Tuning a minibinder against an ASCH domain protein

The target is an ASCH domain-containing protein from Enterobacterales, or one domain of it: MKALSIRQPWAWLITHGHKDIENRSWNTHQRGPVLIHASAQLASKADMEKAKEILRAKFGHSLMLPERKYFSYGAIVGVATITDCVEESDSPWFFGPKGFTLADAKTLKPVSIRGRLSFFETGLRPHAVFNLLVPNEHTDDTEIKAACFQGK

The starting design is a 93-residue minibinder: QRRRPPRLLTVEQIIEEFFEQVKEFLKDQGFNLDNNPEEQRVLRRMVRALVARKRRRFGGGKELYDADDFLDDDQHDEEFLQEVLREMRRRRQ

The two are predicted to dock like this:
Amino acid sequence: MKALSIRQPWAWLITHGHKDIENRSWNTHQRGPVLIHASAQLASKADMEKAKEILRAKFGHSLMLPERKYFSYGAIVGVATITDCVEESDSPWFFGPKGFTLADAKTLKPVSIRGRLSFFETGLRPHAVFNLLVPNEHTDDTEIKAACFQGK
Amino acid sequence: QRRRPPRLLTVEQIIEEFFEQVKEFLKDQGFNLDNNPEEQRVLRRMVRALVARKRRRFGGGKELYDADDFLDDDQHDEEFLQEVLREMRRRRQ
């Protein structure tokens, strides 16, 4: 499955279902599921304050972002579905000039991987049952069930 | 976090890897450079300039650099991709 590298805190906000659009300067025809890769770049103080301001305006004081040091970095952290590429949006998360609209976001157990430009192929896919990544050719769940402790 | 040692590369190896990634991106944007040596030469010059700017942030003059410091920098890369797209549009118009 292809991934997109996104800097924190934006990757966290996407995978937790709070941020419904990814801002880019370029168009895409990519649609459907995409892995969310958290960039290795430390979340900036400016971006943290911007995210907190939007969260406060939208949700009041009830939602707190993790501190910058507690984010996952340089890893796939979730999956979302790209539904459209737009140049206008009413989303408080839209900064433009273009946006990839996102649906069905969820967190996955982090897997350390190097980021690349644009969409990049990982050779990985989300497991159908567990919230973790497997190689595309994966067919045997025995070790996953043992590692996830019995009963998940 | 880090499950393996850093991938250490020379400046020229980083330039080549960046060049191939940007060329693939341009193909997805409708700019196929495979049979255009002039556009490839221009792109390589632009990538070299970007890598030189990044290199100054990490202590210029090293023989080897951590590839992830150069290749996983989405903010600067986003500005660069916009610059490259503008240049490719200009040359074809």
């Amino acid at each position: 499955m292809k991934a997109l590298s996104i800097r924190q805190p934006w990757a966290w906000l996407i995978t937790h279902g709070h941020k419904d659009i990814e801002n880019r300067s370029w168009n895409t025809h990519q649609r459907g599921p995409v892995l969310i890769h958290a960039s290795a770049q430390l979340a900036s103080k400016a971006d943290m304050e911007k995210a907190k301001e939007i969260l406060r305006a939208k949700f009041g004081h009830s939602l707190m972002l993790p501190e910058r040091k507690y984010f996952s970095y340089g890893a796939i952290v979730g999956v979302a579905t790209i539904t459209d590429c737009v140049e206008e949006s009413d989303s408080p998360w839209f900064f433009g000039p273009k946006g990839f609209t996102l649906a069905d976001a969820k967190t996955l157990k982090p897997v350390s991987i190097r980021g690349r430009l644009s969409f990049f192929e990982t050779g990985l896919r989300p497991h159908a049952v567990f919230n973790l990544l497997v190689p595309n050719e994966h067919t045997d769940d025995t070790e996953i069930k043992a590692a996830c402790f019995q009963g998940k | 976090q880090r499950r393996r040692p850093p991938r250490l590369l020379t400046v020229e190896q980083i330039i080549e890897e960046f060049f191939e990634q940007v060329k693939e991106f341009l193909k997805d944007q409708g700019f196929n450079l495979d049979n255009n040596p002039e556009e490839q030469r221009v792109l390589r010059r632009m990538v070299r300039a970007l890598v030189a700017r990044k290199r100054r942030r990490f202590g210029g003059g090293k023989e080897l650099y951590d590839a992830d410091d150069f290749l996983d920098d989405d903010q600067h890369d986003e500005e660069f991709l916009q610059e490259v797209l503008r240049e490719m549009r200009r040359r074809r118009q």

The site consists mostly of loops. One target segment carries Arg114, Gly115, Arg116, Leu117 and Ser118, and another carries Arg24, Ser25, Trp26 and Asn27, with further surface at Ser5 to Arg7 and Ser39 to Gln41. All structures here are predicted, and the binding outcomes are computed from them rather than measured. Each mutant is made from the baseline, meaning the best design so far, and compared with it.

1. What does R3S+L81Y do to the starting design? Computed binding goes down sharply, so neither mutation is kept. Binder Arg3, in a loop, only grazes target Ser112, and serine has no lasting contact. In helix 4, Tyr81 presses on target Trp26 and Leu117, which leucine only brushes. The ring may be too bulky or polar there, though its effect is not isolated.

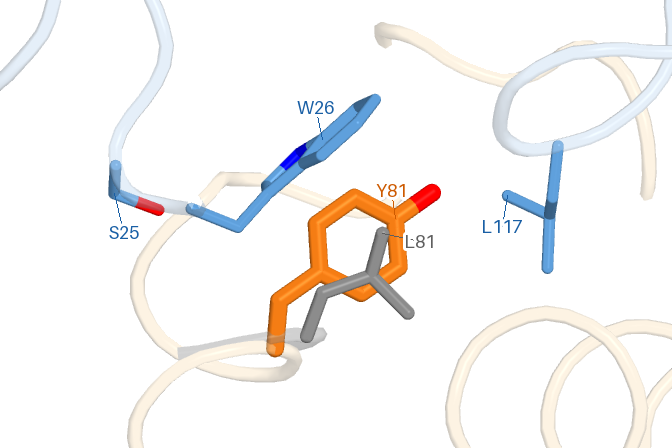
L81Y near target Ser25, Trp26 and Leu117, with the old side chain gray, the new one orange and target residues blue. Dashes in these pictures mark polar contacts in a single prediction; the text counts only contacts that most of the models share.

2. How does V22A+F25R fare in helix 1? It is predicted to bind far worse and is dropped. In the baseline, binder Phe25 rests against target Trp26 and Ser118, while Val22 skims target Leu117. The mutant cannot be placed reliably on the target, perhaps because it loses hydrophobic surface and brings positive charge to an arginine-rich site.

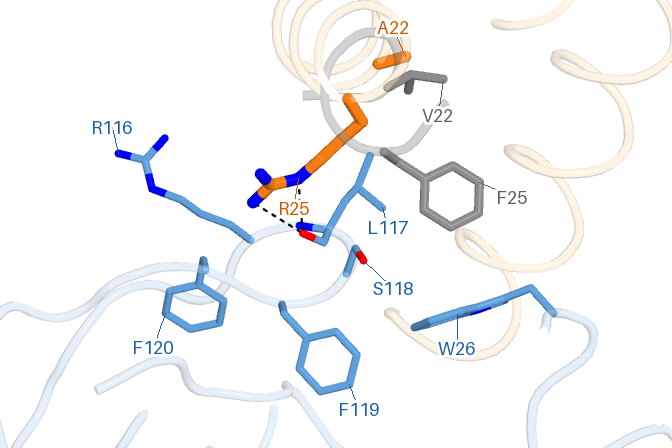
V22A+F25R with target residues including Trp26, Arg116, Leu117 and Ser118.

3. What about F25Y alone? The calculation strongly disfavors it, and the baseline stands. Tyr25 still lies against target Trp26 and Ser118, and binder Gln1 gains contact with target Ser72, so the contacts do not explain the loss. Burying the added hydroxyl may be costly.

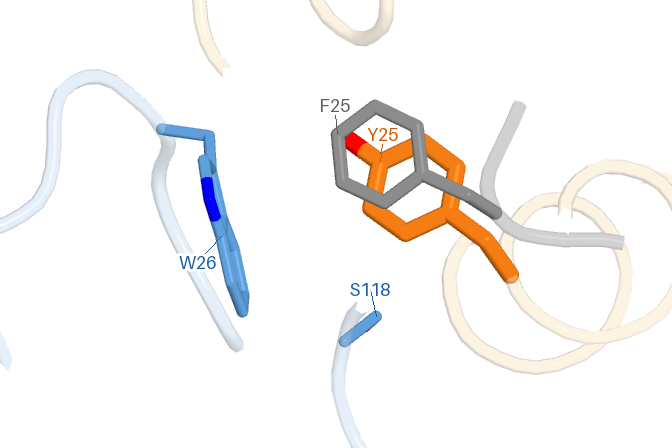
F25Y beside target Trp26 and Ser118.

4. How does the interaction respond to T10S+I15V? Computed binding stays about the same, and the mutant is not adopted. Each mutation trims a methyl group, one in a loop and one in helix 1, and neither position holds a contact with the target before or after.

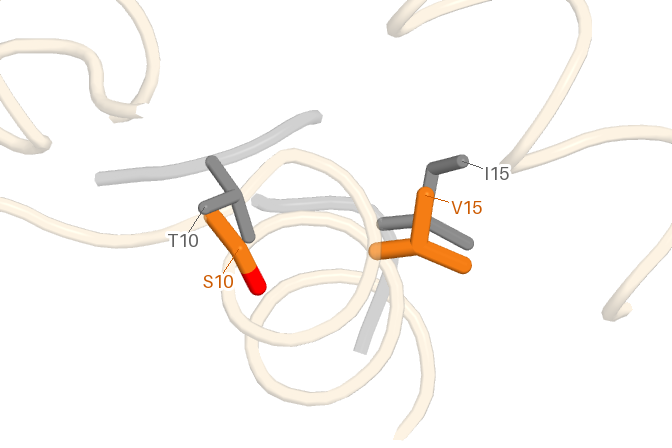
T10S+I15V, with no target residue near enough to draw.

5. What comes of R7K+E78D? The modelled interaction gets stronger, making this the baseline. Loop residue Lys7 keeps arginine's contact with target Arg114 without the close approach of like charges. In helix 4, the shorter Asp78 trades a salt bridge to target Arg24 for packing on Arg24 and Ser25, while retaining hydrogen bonds to Ser25 and Trp26. Binder Glu17 also gains a salt bridge to target Arg116. Less repulsion and a closer fit may both contribute.

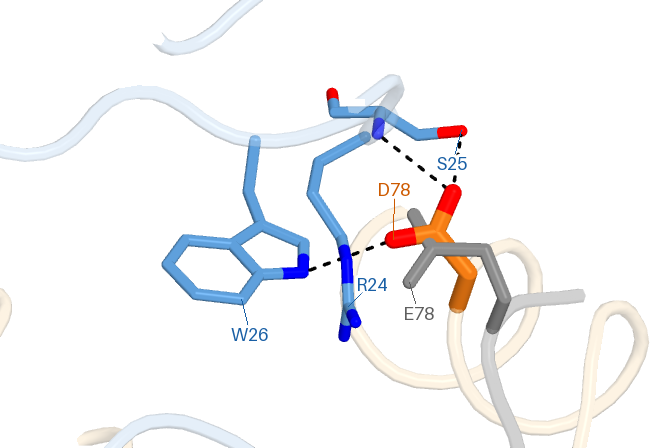
E78D with target Arg24, Ser25 and Trp26.

6. Which way does D72G+L81A move the prediction? Computed binding goes down steeply, and both mutations are discarded. Binder Asp72, in helix 3, hydrogen-bonds to target Ser5, Ser39 and the Ala40 backbone; glycine instead makes a backbone bond to target Leu117. Ala81 loses the hold on target Trp26 and Leu117 that leucine has in this baseline. Either loss could matter.

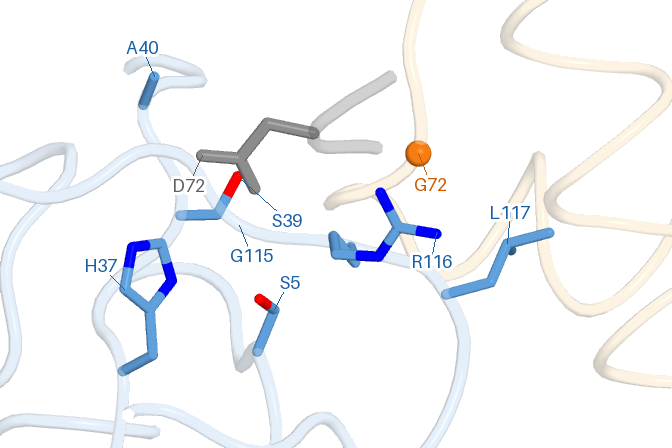
D72G among target residues including Ser5, Ser39, Ala40 and Leu117.

7. How does L81I+Q82E compare? It is predicted to bind better and becomes the baseline. Ile81 keeps the hydrophobic contact with target Trp26 and Leu117, and Glu82 settles against target Ser25, which glutamine only grazes. Binder Val22 and Phe25 also gain packing on Leu117. This suggests a snugger hydrophobic cluster, although the credit cannot be divided between the mutations.

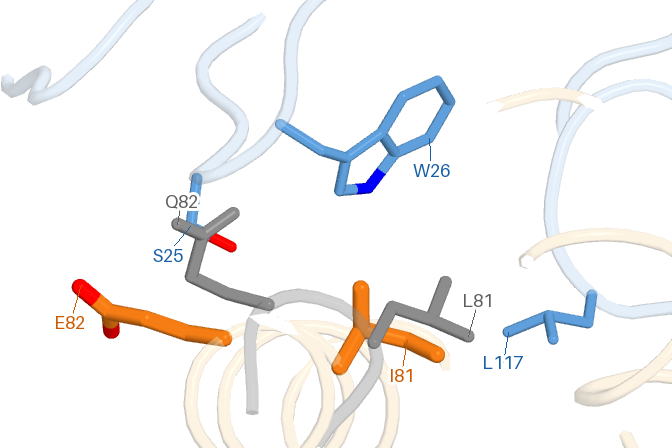
L81I+Q82E beside target Ser25, Trp26 and Leu117.

8. What happens with D73L+E82Y? The modelled interaction gets weaker, so the baseline stays. Position 73 in helix 3 switches from target Gln41 to Leu117, while Tyr82 still meets target Ser25. Binder His76 gains contacts, but Asp72 loses its hydrogen bonds to target Ser39. The new leucine may be drawing its helix away from those polar partners.

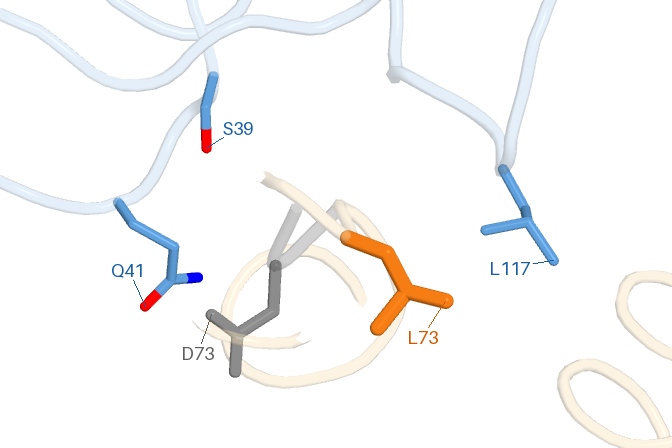
D73L with target Ser39, Gln41 and Leu117.

9. Where does K7Q+D72L lead? It is heavily disfavored by the calculation and set aside. Gln7 adds a hydrogen bond to target Arg114, but Leu72 lies on target Leu117 and abandons aspartate's bonds around target Ser39. A hydrocarbon side chain cannot accept hydrogen bonds, which makes D72L the likelier cause.

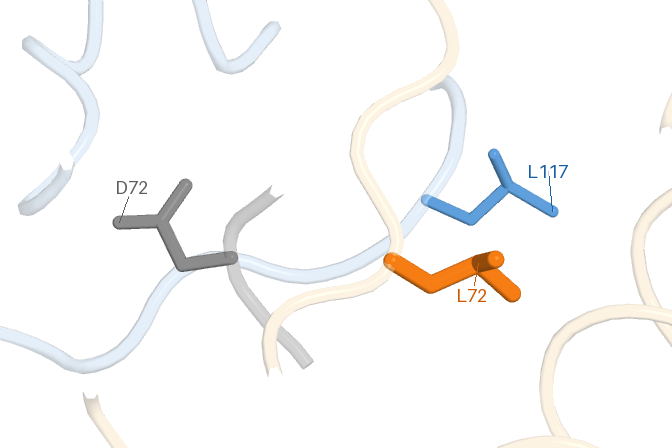
D72L near target Leu117, with the old binder laid onto the new pose.

10. What is the effect of D72S+D78P? This mutant is predicted to bind much worse and is not kept. Ser72 only brushes target Leu117, and Pro78 only brushes target Ser25, so the hydrogen bonds of both aspartates disappear. Serine is polar but may lack the reach or charge, while proline has neither a carboxylate nor a backbone NH.

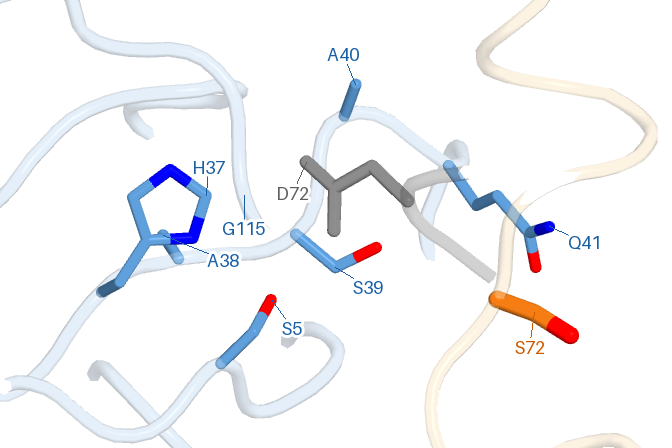
D72S among target residues including Ser5, Ser39, Ala40 and Gln41.

11. How does V22T+E82Q turn out? Computed binding goes down, leaving the baseline in place. Threonine replaces a valine methyl with a hydroxyl and loosens the contact with target Leu117. Gln82 rests on target Ser25 as glutamate does, but without negative charge. Poorer packing or weaker attraction to this basic site could be responsible.

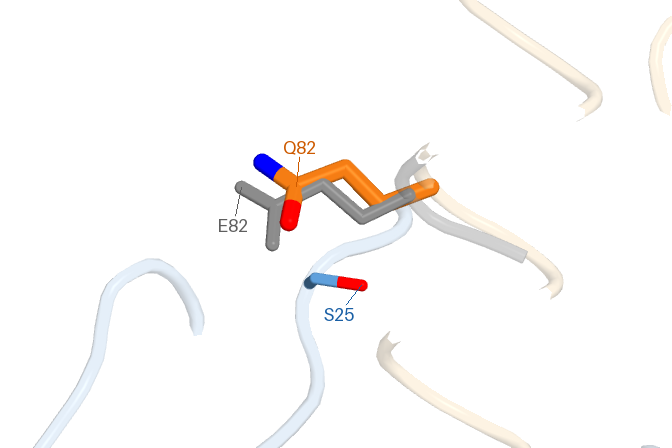
E82Q beside target Ser25.

12. What does Q21E+D72E bring? The modelled interaction gets much weaker, and the pair is dropped. In helix 1, Glu21 gains a salt bridge to target Arg116 but loses glutamine's hydrogen bond to the target Leu117 backbone. Glu72 still bonds to the target Ala40 backbone but lets go of Ser5, Ser39 and Gln41. Hydrogen-bond geometry seems to count for more here than charge alone.

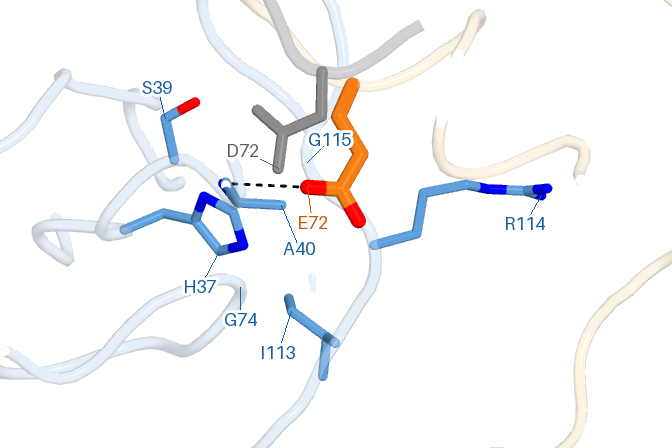
D72E among target residues including Ser39, Ala40 and Gly115.

13. What does K7R do by itself? The mutant is predicted to bind worse, so Lys7 stays. Arginine loses lysine's packing on target Arg114 and brings the positive charges close again. This single mutation shows that the calculation prefers lysine, plausibly through lower repulsion, and suggests that R7K contributes to the gain in mutant 5.

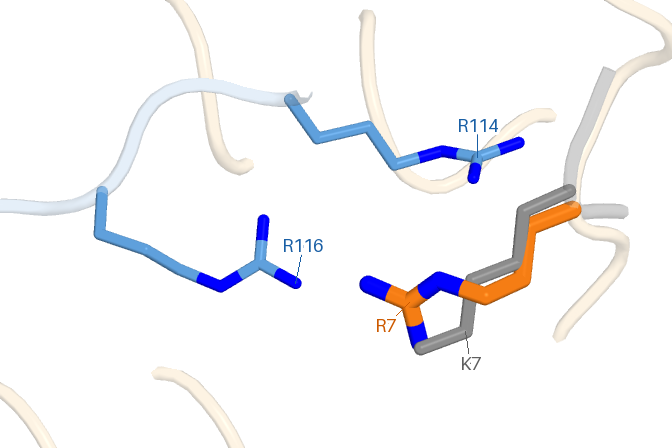
K7R with target Arg114 and Arg116.

14. How does D77N+I81V perform? Computed binding is essentially unchanged, and the baseline is retained. Loop residue Asn77 touches target Leu117 more lightly than aspartate does, and Val81 keeps Leu117 but loses target Trp26. These lost contacts appear dispensable, unless the mutations offset each other.

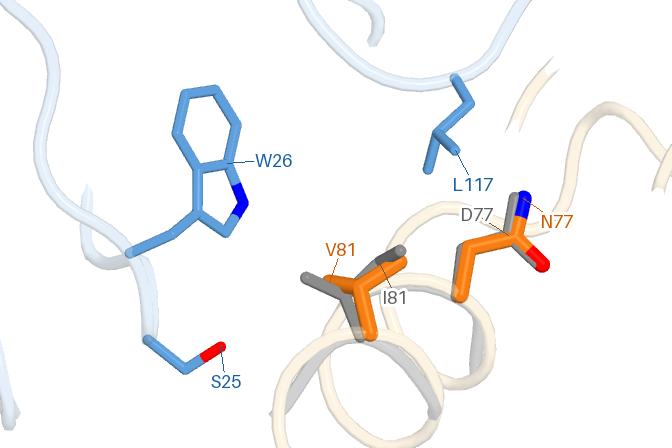
D77N+I81V near target Ser25, Trp26 and Leu117.

15. What follows from Q29N+D78E? The calculation strongly disfavors it, so neither mutation carries forward. The shorter Asn29 in helix 1 loses a hydrogen bond to the target Asn27 backbone. Glu78 regains the salt bridge to target Arg24, but gives up aspartate's packing and the bond from its own backbone to target Ser25. Side-chain length may matter at either position.

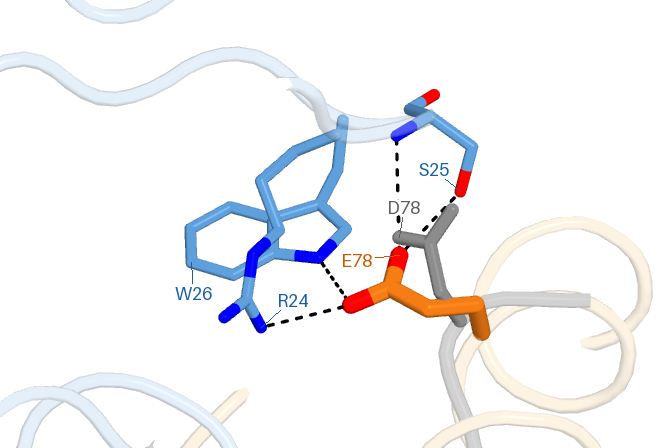
D78E with target Arg24, Ser25 and Trp26.

16. What does D74L do in helix 3? Computed binding goes up, and the mutation is kept. Asp74 lies against target Ser5, Ile6 and Arg7 and forms a salt bridge to Arg24, but also sits near the like charge of target Glu22. Leu74 has no lasting target contact. Binder Gln75 now bonds to the target Gly115 backbone and meets Arg116 and Leu117, while binder Asp72 loses its bond to Ser5. Relief from repulsion, together with this rearrangement, may outweigh the lost contacts.

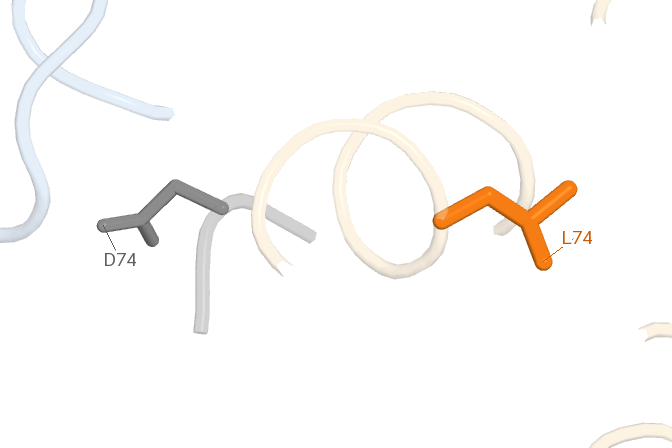
D74L, with the old binder laid onto the new pose and no target residue near enough to draw.

The best design overall is mutant 16, which carries R7K+D74L+E78D+L81I+Q82E and is predicted, with a confidently modelled interface, to bind far better than the start: QRRRPPKLLTVEQIIEEFFEQVKEFLKDQGFNLDNNPEEQRVLRRMVRALVARKRRRFGGGKELYDADDFLDDLQHDDEFIEEVLREMRRRRQ

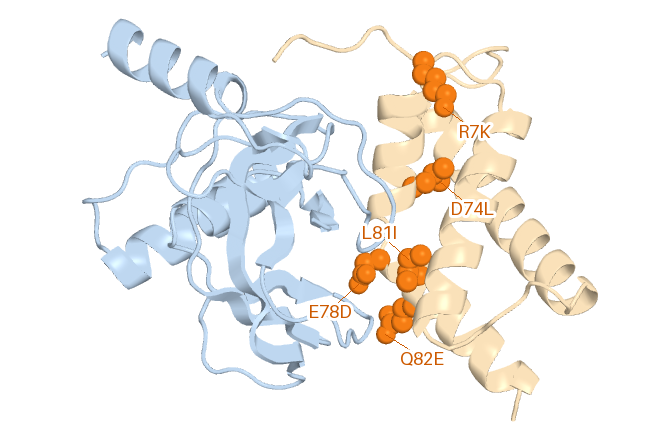
The final complex, with the target pale blue, the binder pale orange and side chains that differ from the start as orange spheres.

Against this target, the predictions favor a compact hydrophobic cluster around its Trp26 and Leu117, supplied by binder Val22, Phe25 and Ile81. Phenylalanine is clearly preferred to tyrosine at 25. Position 81 seems to suit a branched aliphatic side chain such as isoleucine or valine, whereas tyrosine and alanine appear only in strongly disfavored pairs.

Around that cluster, the predictions favor short acidic side chains: binder Asp72 against target Ser39 to Gln41, and binder Asp78 against target Arg24 and Ser25. Every mutant replacing either aspartate is predicted to bind far worse, even with glutamate, although each carries a second mutation. Binder Gln21 and Gln29 add hydrogen bonds to the target backbone, and Glu82 rests on target Ser25.

The preferred charge depends on the local neighbors. Binder Glu17 and Asp68 pair with target Arg116 and Arg114 respectively, yet leucine is favored over aspartate at binder position 74, where the acid approaches target Glu22. The predictions argue against arginine at binder position 7 beside target Arg114, and against giving up well-placed hydrogen bonds for an extra salt bridge.